The target is an HPt domain-containing protein from Gillisia, possibly one domain of it: MPELPTLDTIKEISSGDKKFEKRLVSIIKRELPLEIEQYNKDFEADSLKKVADIVHKLNHKINIFGLGEGSRKAVDFENELRSGSSEMKNEFDAILETMSRFLNTL

The starting binder is a nanobody, numbered sequentially along the chain: EVQLVESGGGLVQAGESLRLSCAASGSIKNALVAGWYRQPPGKQREGVAAIVLLVSDIYAESVKGRFAISKANAKNTVYLQMNSLRPEDTAVYYCKVADVHGAYWGQGTQVTVSS

In silico complex, binder last:
């Protein structure tokens, strides 16, 4: 079953305040592309330890969107990267694409 | 599981400063959110400032540039520095911490800003 992102965690953080909710979304809209850019740069440089560090950071945003299966895959990918392998890259990139598309609808 | 105790509220005049503290009974290092929310008289509770794990701090537009949120993980304490206070900042201020186990609120501390 395809997993879909949600705003449930963002709404919990905002505690019913729609303006605060929009503020948080705006911050994530700014930060996620920058983190993805850094991820791509570290990967192009074959700096797999640095990639693992940014994957760890990206995983917090994956969790904020309620992507539980995506988060499990992100943990596995992070561990793989720290062991010197990157077999799960395409799966992880698909998760990033899913988050980016969701954010653009907001 | 986590208990939160706010302090530092009081009665001040417009333009003055207050610092709120929120002492937690457990670790807040990995909290998803640690933040301050307020309920003005006769209004719904609204967000003021929050630290979200690995996200830039959030501020309500009305307080940006005047308020600063911080936390001291070693003291399990969240702070709200409130400068240039205005009468519209009058509210009960609540601390909130949320993690994977749930969300916890303090009992609130009254801040009253007279003109």
């Amino acid at each position: 079953m395809p997993e879909l992102p949600t705003l449930d965690t963002i709404k919990e953080i905002s505690s019913g305040d729609k303006k605060f909710e929009k503020r948080l979304v705006s911050i994530i809209k700014r930060e996620l592309p920058l983190e993805i850019e850094q991820y791509n740069k570290d990967f192009e440089a074959d700096s797999l330890k640095k990639v693992a560090d940014i994957v760890h950071k990206l995983n917090h945003k994956i969790n904020i969107f309620g992507l539980g299966e995506g988060s499990r895959k992100a943990v596995d990918f992070e561990n793989e990267l720290r062991s010197g392998s990157s077999e799960m890259k395409n799966e992880f990139d698909a998760i990033l694409e899913t988050m980016s598309r969701f954010l653009n609808t907001l | 599981e986590v208990q939160l105790v706010e302090s530092g509220g009081g009665l001040v005049q417009a333009g003055e400063s207050l610092r709120l503290s929120c002492a937690a009974s457990g670790s807040i290092k990995n909290a998803l959110v640690a933040g301050w929310y307020r309920q003005p008289p006769g209004k719904q509770r609204e967000g003021v400032a929050a630290i979200v794990l690995l996200v830039s701090d959030i501020y309500a537009e009305s307080v940006k540039g005047r308020f600063a949120i911080s936390k001291a993980n070693a003291k399990n304490t969240v702070y709200l520095q409130m400068n240039s206070l205005r009468p519209e900042d009058t509210a009960v201020y609540y601390c909130k911490v949320a993690d994977v186990h749930g969300a916890y609120w303090g009992q609130g501390t009254q801040v009253t800003v007279s003109s």

The site is mostly helical. It has hydrophobic residues such as Ile13, Phe20, Leu24, Ile27 and Ile64 alongside polar ones such as Glu12, Ser15, Arg23, Glu31 and His60. All structures and binding effects described here are computed, not measured. Each variant is built on and compared with the working design, the best one so far.

We begin in CDR2 with Val52→Tyr and Ile58→Phe. Val52 touches target Ile13, and Ile58 lies against target Phe20, Arg23, Leu24 and Ile27. The variant comes out far behind in the prediction and has no reliable pose. Two aromatic rings may be more than this surface can accommodate.

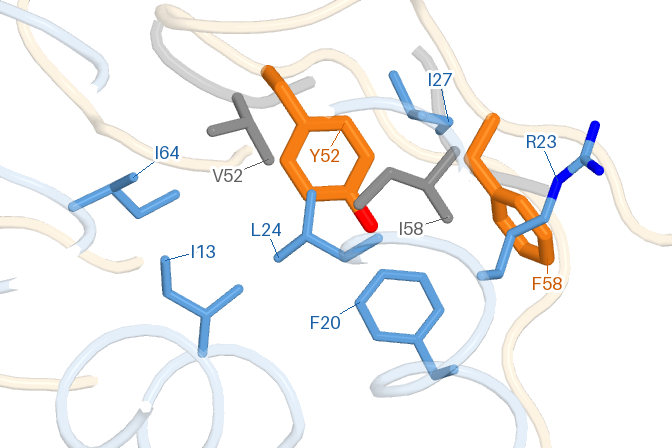
Val52→Tyr and Ile58→Phe near target Ile13 and Phe20, with old side chains gray, new ones orange and target residues blue. The close-ups each come from a single predicted structure, whose polar contacts are dashed; the text follows the consensus of the predictions, so the two can differ.

Val52→Leu and Leu53→Asp change neighbors that touch target Ile13 and His60, respectively. The pair is predicted to be deleterious. Leu52 adds target Ile64, while Asp53 keeps His60 and hydrogen-bonds to it through backbone, so the contacts do not explain the loss.

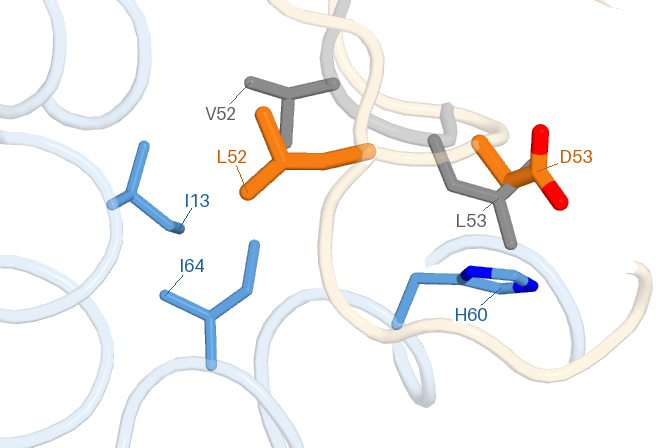
Val52→Leu and Leu53→Asp with target Ile13, His60 and Ile64.

Val55→Tyr replaces a CDR2 residue that only grazes target residues including Ile27, Ile28 and Lys61. The substitution is predicted to be about neutral. Tyrosine hydrogen-bonds to target Glu31 and Glu35, but the pose shifts, and framework Tyr37 and Gly47 lose their hydrogen bonds to target Ile13 and Asp17. Gains and losses seem to cancel.

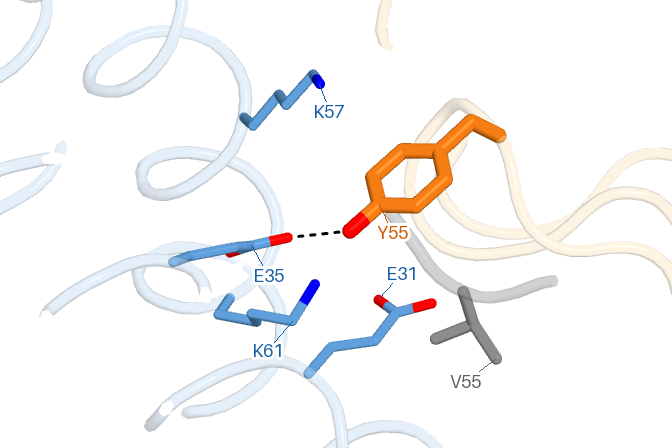
Val55→Tyr near target Glu31, Glu35 and Lys57, with the old binder laid onto the new pose.

Lys96→His alters a CDR3 residue that forms a salt bridge with target Glu12 and hydrogen-bonds to the Glu12 backbone and Ser15. The variant is expected to be a much weaker binder, and no dependable complex emerges. Histidine, shorter and mostly uncharged, probably cannot sustain this network.

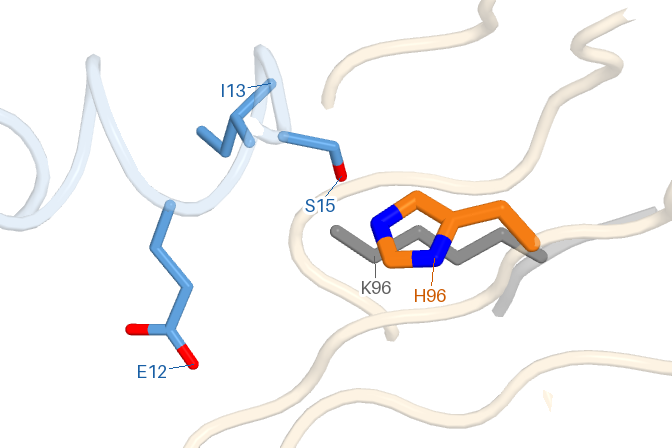
Lys96→His with target Glu12, Ile13 and Ser15.

Ile58→Val removes one carbon from the side chain facing target Phe20, Arg23, Leu24 and Ile27. This comes out ahead in the prediction and becomes the working design. All four contacts persist, which suggests that valine fits the same hydrophobic patch more comfortably.

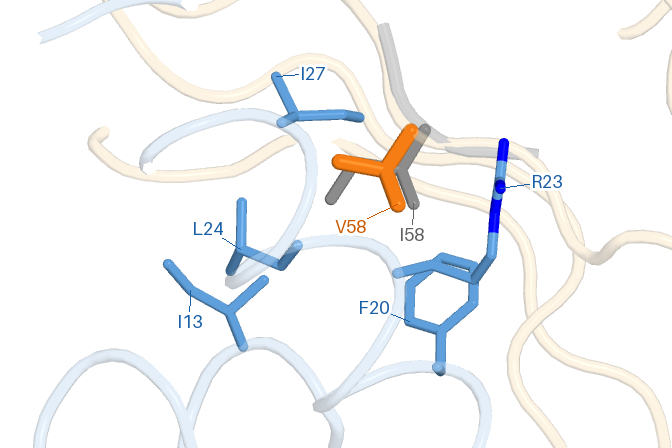
Ile58→Val with target Phe20, Arg23, Leu24 and Ile27.

Next are Leu54→Val and Tyr59→Phe in CDR2. Leu54 rests on target Lys57 and His60, and Tyr59 makes a backbone hydrogen bond to target Arg23. The predicted effect is strongly deleterious, leaving the pose uncertain. Valine may be too short, or the tyrosine hydroxyl may matter in a way the contacts do not show.

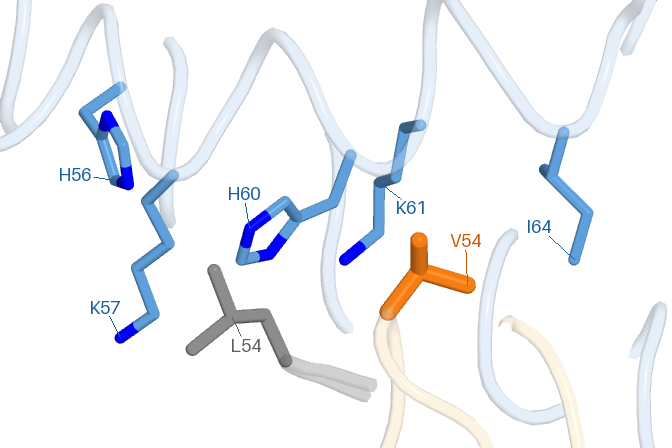
Leu54→Val with target Lys57, His60 and Lys61.

Leu53→Met changes a contact with target His60, and Val58→Thr changes the residue on the target's Phe20 patch. Together they fall far behind in the prediction, without a credible pose. Threonine resembles valine in shape, but burying its hydroxyl may be costly.

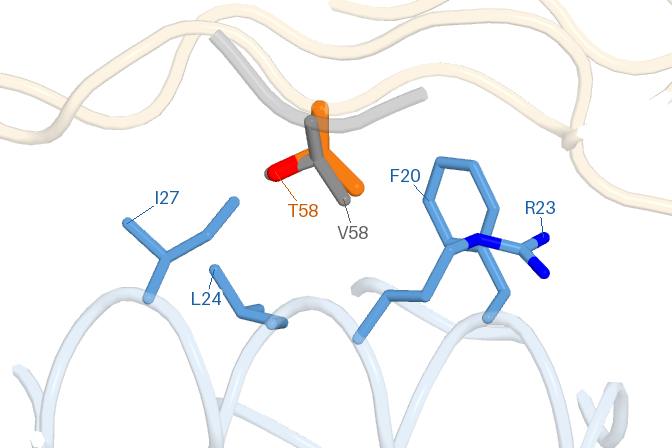
Val58→Thr with target Phe20, Arg23, Leu24 and Ile27.

Val33→Leu in CDR1 and Ala50→Tyr in CDR2 enlarge residues touching target Ile13 and Phe20, respectively. A much weaker binder is expected, and its placement is unresolved. Crowding at either position is plausible.

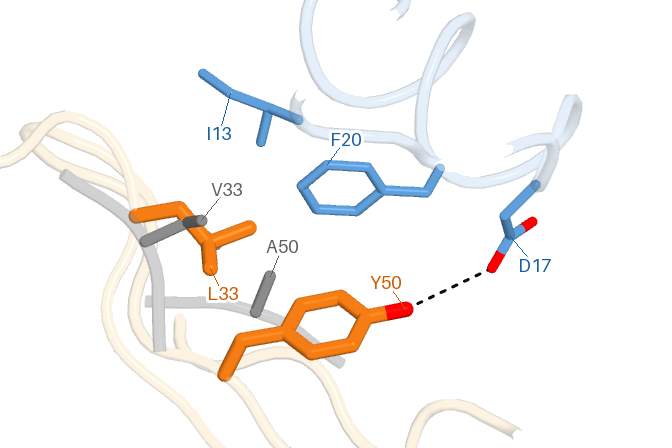
Val33→Leu and Ala50→Tyr with target Ile13, Asp17 and Phe20.

Val55→Thr returns to the residue that brushes target Ile27, Ile28 and Lys61. It is predicted to be strongly deleterious. Threonine hydrogen-bonds to target Glu31, but the pose shifts, and binder Tyr37, Gly47 and Val52 lose contacts. As with tyrosine, a new hydrogen bond accompanies losses elsewhere, and the smaller threonine may offer less in return.

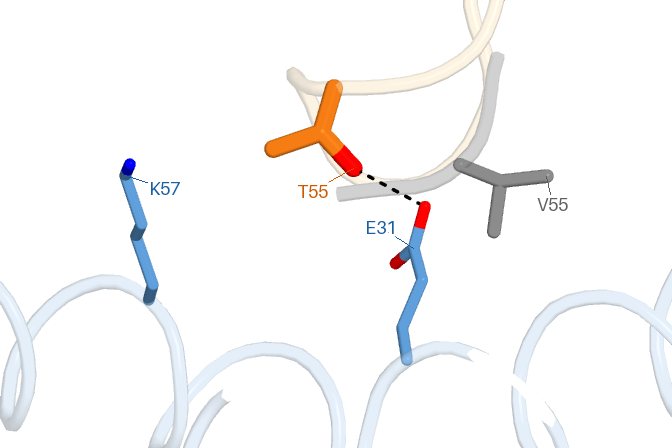
Val55→Thr near target Glu31 and Lys57, with the old binder laid onto the new pose.

Ser56→Lys and Tyr59→Ala replace CDR2 residues that hydrogen-bond to target Glu31 and Arg23, respectively. The variant comes out far behind in the prediction, with no trustworthy pose. Although lysine complements glutamate in charge, it may be too long to reproduce serine's close hydrogen bonds. Losing the tyrosine ring could also contribute.

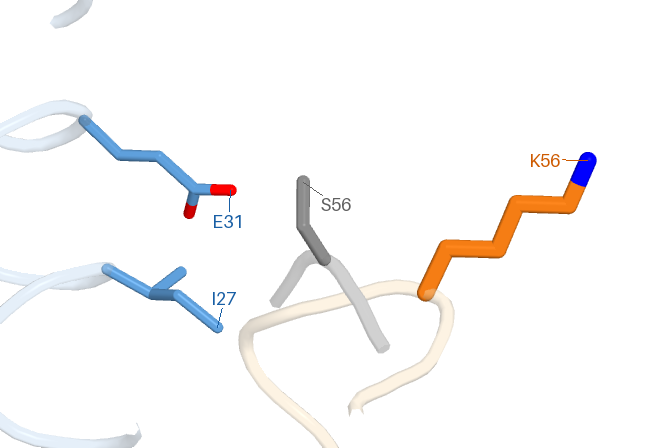
Ser56→Lys with target Ile27 and Glu31.

Val52→Thr and Val58→Phe alter the valines on target Ile13 and the Phe20 patch. Predicted binding is much weaker, and the model settles on no pose. Polarity at 52 or bulk at 58 could be responsible.

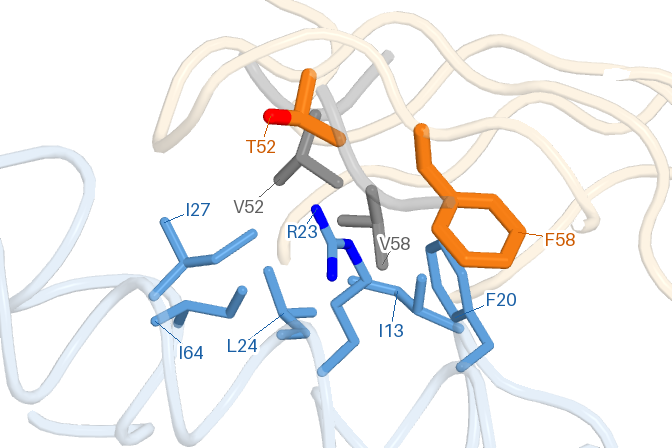
Val52→Thr and Val58→Phe near target Ile13, Phe20 and Leu24.

Val33→Ser and Leu53→Gly shrink residues touching target Ile13 and His60. The pair is predicted to be beneficial and is carried forward. Ser33 keeps Ile13, while Gly53 nearly loses His60. Binder Val52 now reaches target Ile64, and Val55 meets target Ile28 and Lys61. Less bulk may let CDR2 settle closer, though neither substitution can be credited alone.

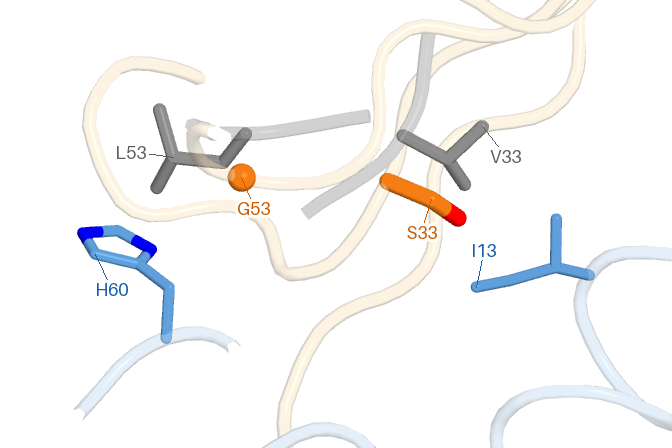
Val33→Ser and Leu53→Gly with target Ile13 and His60.

Gly53→Arg and Val58→Thr replace the glycine skimming target His60 and the valine on the Phe20 patch. The result is expected to be a much weaker binder. Arg53 contacts His60, but Thr58 retains only Phe20, and the recent gains at Val52 and Val55 disappear. Arginine may prop the loop away, while threonine may suit the hydrophobic patch poorly.

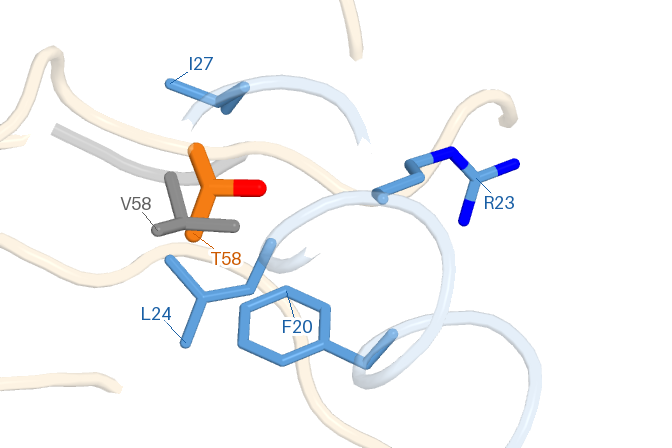
Val58→Thr with target Phe20, Arg23, Leu24 and Ile27.

Ala98→Val and Val100→Lys change CDR3 residues that have no lasting target contact. This variant comes out ahead in the prediction and becomes the working design. Val98 lies against target Glu12 and Ile13, and binder Leu32, Tyr37 and Lys96 gain contacts with target Thr9, Ile13 and Glu12, respectively. Lys100 still has no steady partner, so valine filling a gap is the likelier explanation, though it is not tested alone.

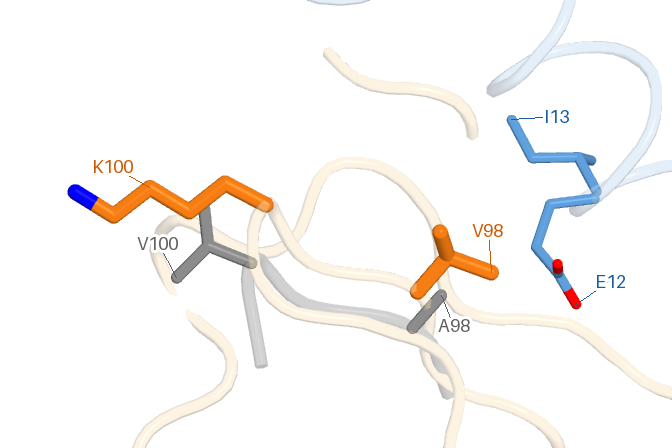
Ala98→Val and Val100→Lys with target Glu12 and Ile13.

Leu54→Phe and Ser56→Tyr put rings in place of the leucine on target Lys57 and His60 and the serine bonded to target Glu31. The prediction places this variant behind. Phe54 keeps only His60. Tyr56 spreads over target Ile27, Ile28, Glu31 and Lys61 without the hydrogen bonds, while binder Val55 loses Ile27 and Ile28. The ring seems to take over its neighbor's contacts at the expense of a polar anchor.

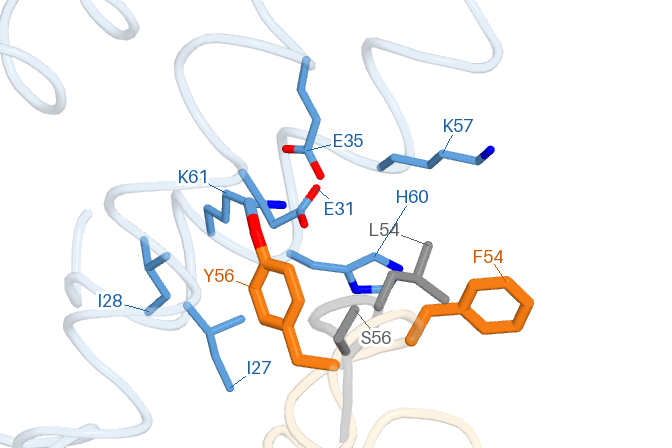
Leu54→Phe and Ser56→Tyr near target Ile27, Glu31 and His60.

Ser33→Tyr changes a contact with target Ile13, and Lys96→Gly removes the side chain bound to target Glu12 and Ser15. The combination is predicted to be strongly deleterious. Tyr33 still touches Ile13, but Gly96 holds nothing, and binder Leu32, Val55 and Val58 each lose a contact. Given the histidine result, losing the lysine is probably a major cause.

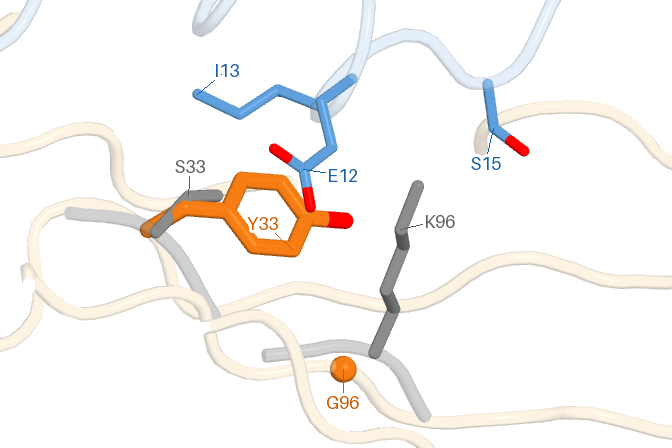
Ser33→Tyr and Lys96→Gly with target Glu12, Ile13 and Ser15.

Ser33→Leu and Gly53→Phe add bulk beside target Ile13 and His60. The variant lands far behind in the prediction and lacks a reliable pose, consistent with limited room at one or both positions.

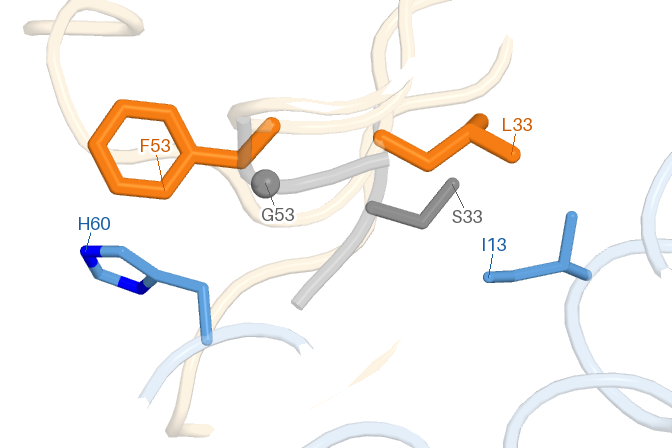
Ser33→Leu and Gly53→Phe with target Ile13 and His60.

Ser33→Tyr, at the contact with target Ile13, is paired with Asp57→Gln, at a CDR2 residue that grazes target Ile27. A much weaker binder is expected, with no convincing pose. Crowding at 33 would fit the earlier variants, but the lost charge at 57 could also matter.

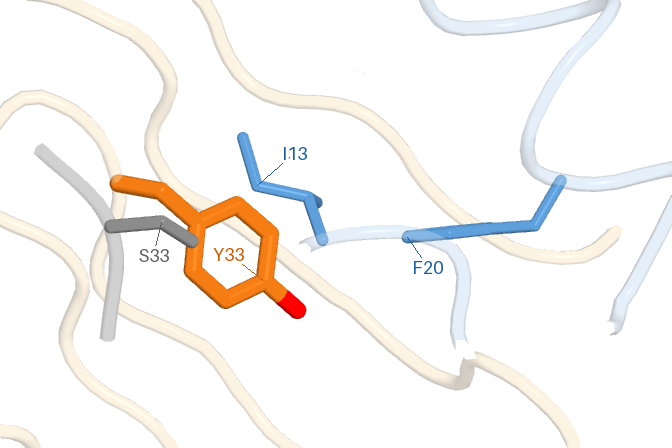
Ser33→Tyr with target Ile13 and Phe20.

The best design carries Val33→Ser, Leu53→Gly, Ile58→Val, Ala98→Val and Val100→Lys. It comes out far ahead of the start in the prediction, and its interface is modelled with confidence.

Its sequence is: EVQLVESGGGLVQAGESLRLSCAASGSIKNALSAGWYRQPPGKQREGVAAIVGLVSDVYAESVKGRFAISKANAKNTVYLQMNSLRPEDTAVYYCKVVDKHGAYWGQGTQVTVSS

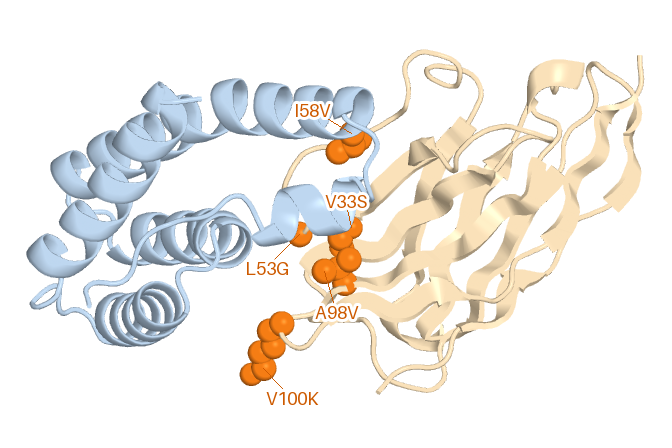
The final complex, with the target pale blue, the binder pale orange and side chains that differ from the start as orange spheres.

For this target, the predictions favor compact hydrophobic side chains held in place by polar anchors. Binder Val58 and Ala50 cover the target's Phe20 patch, Val52 and Val98 meet Ile13, Val55 lies on Ile27 and Ile28, and Leu54 rests on Lys57 and His60. The anchors to preserve are binder Lys96 with target Glu12 and Ser15, and binder Ser56 with target Glu31. Binder Tyr37, Gly47, Tyr59 and Glu61 add polar contacts to target Ile13, Asp17 and Arg23.

The predictions also favor small residues at binder positions 33 and 53. They disfavor replacing Lys96, putting threonine at 55 or 58, and adding aromatic bulk at 33, 50, 52, 53, 56 or 58. Apart from the results for Lys96 and Thr55, these cautions rest on paired substitutions and are less certain for any one position.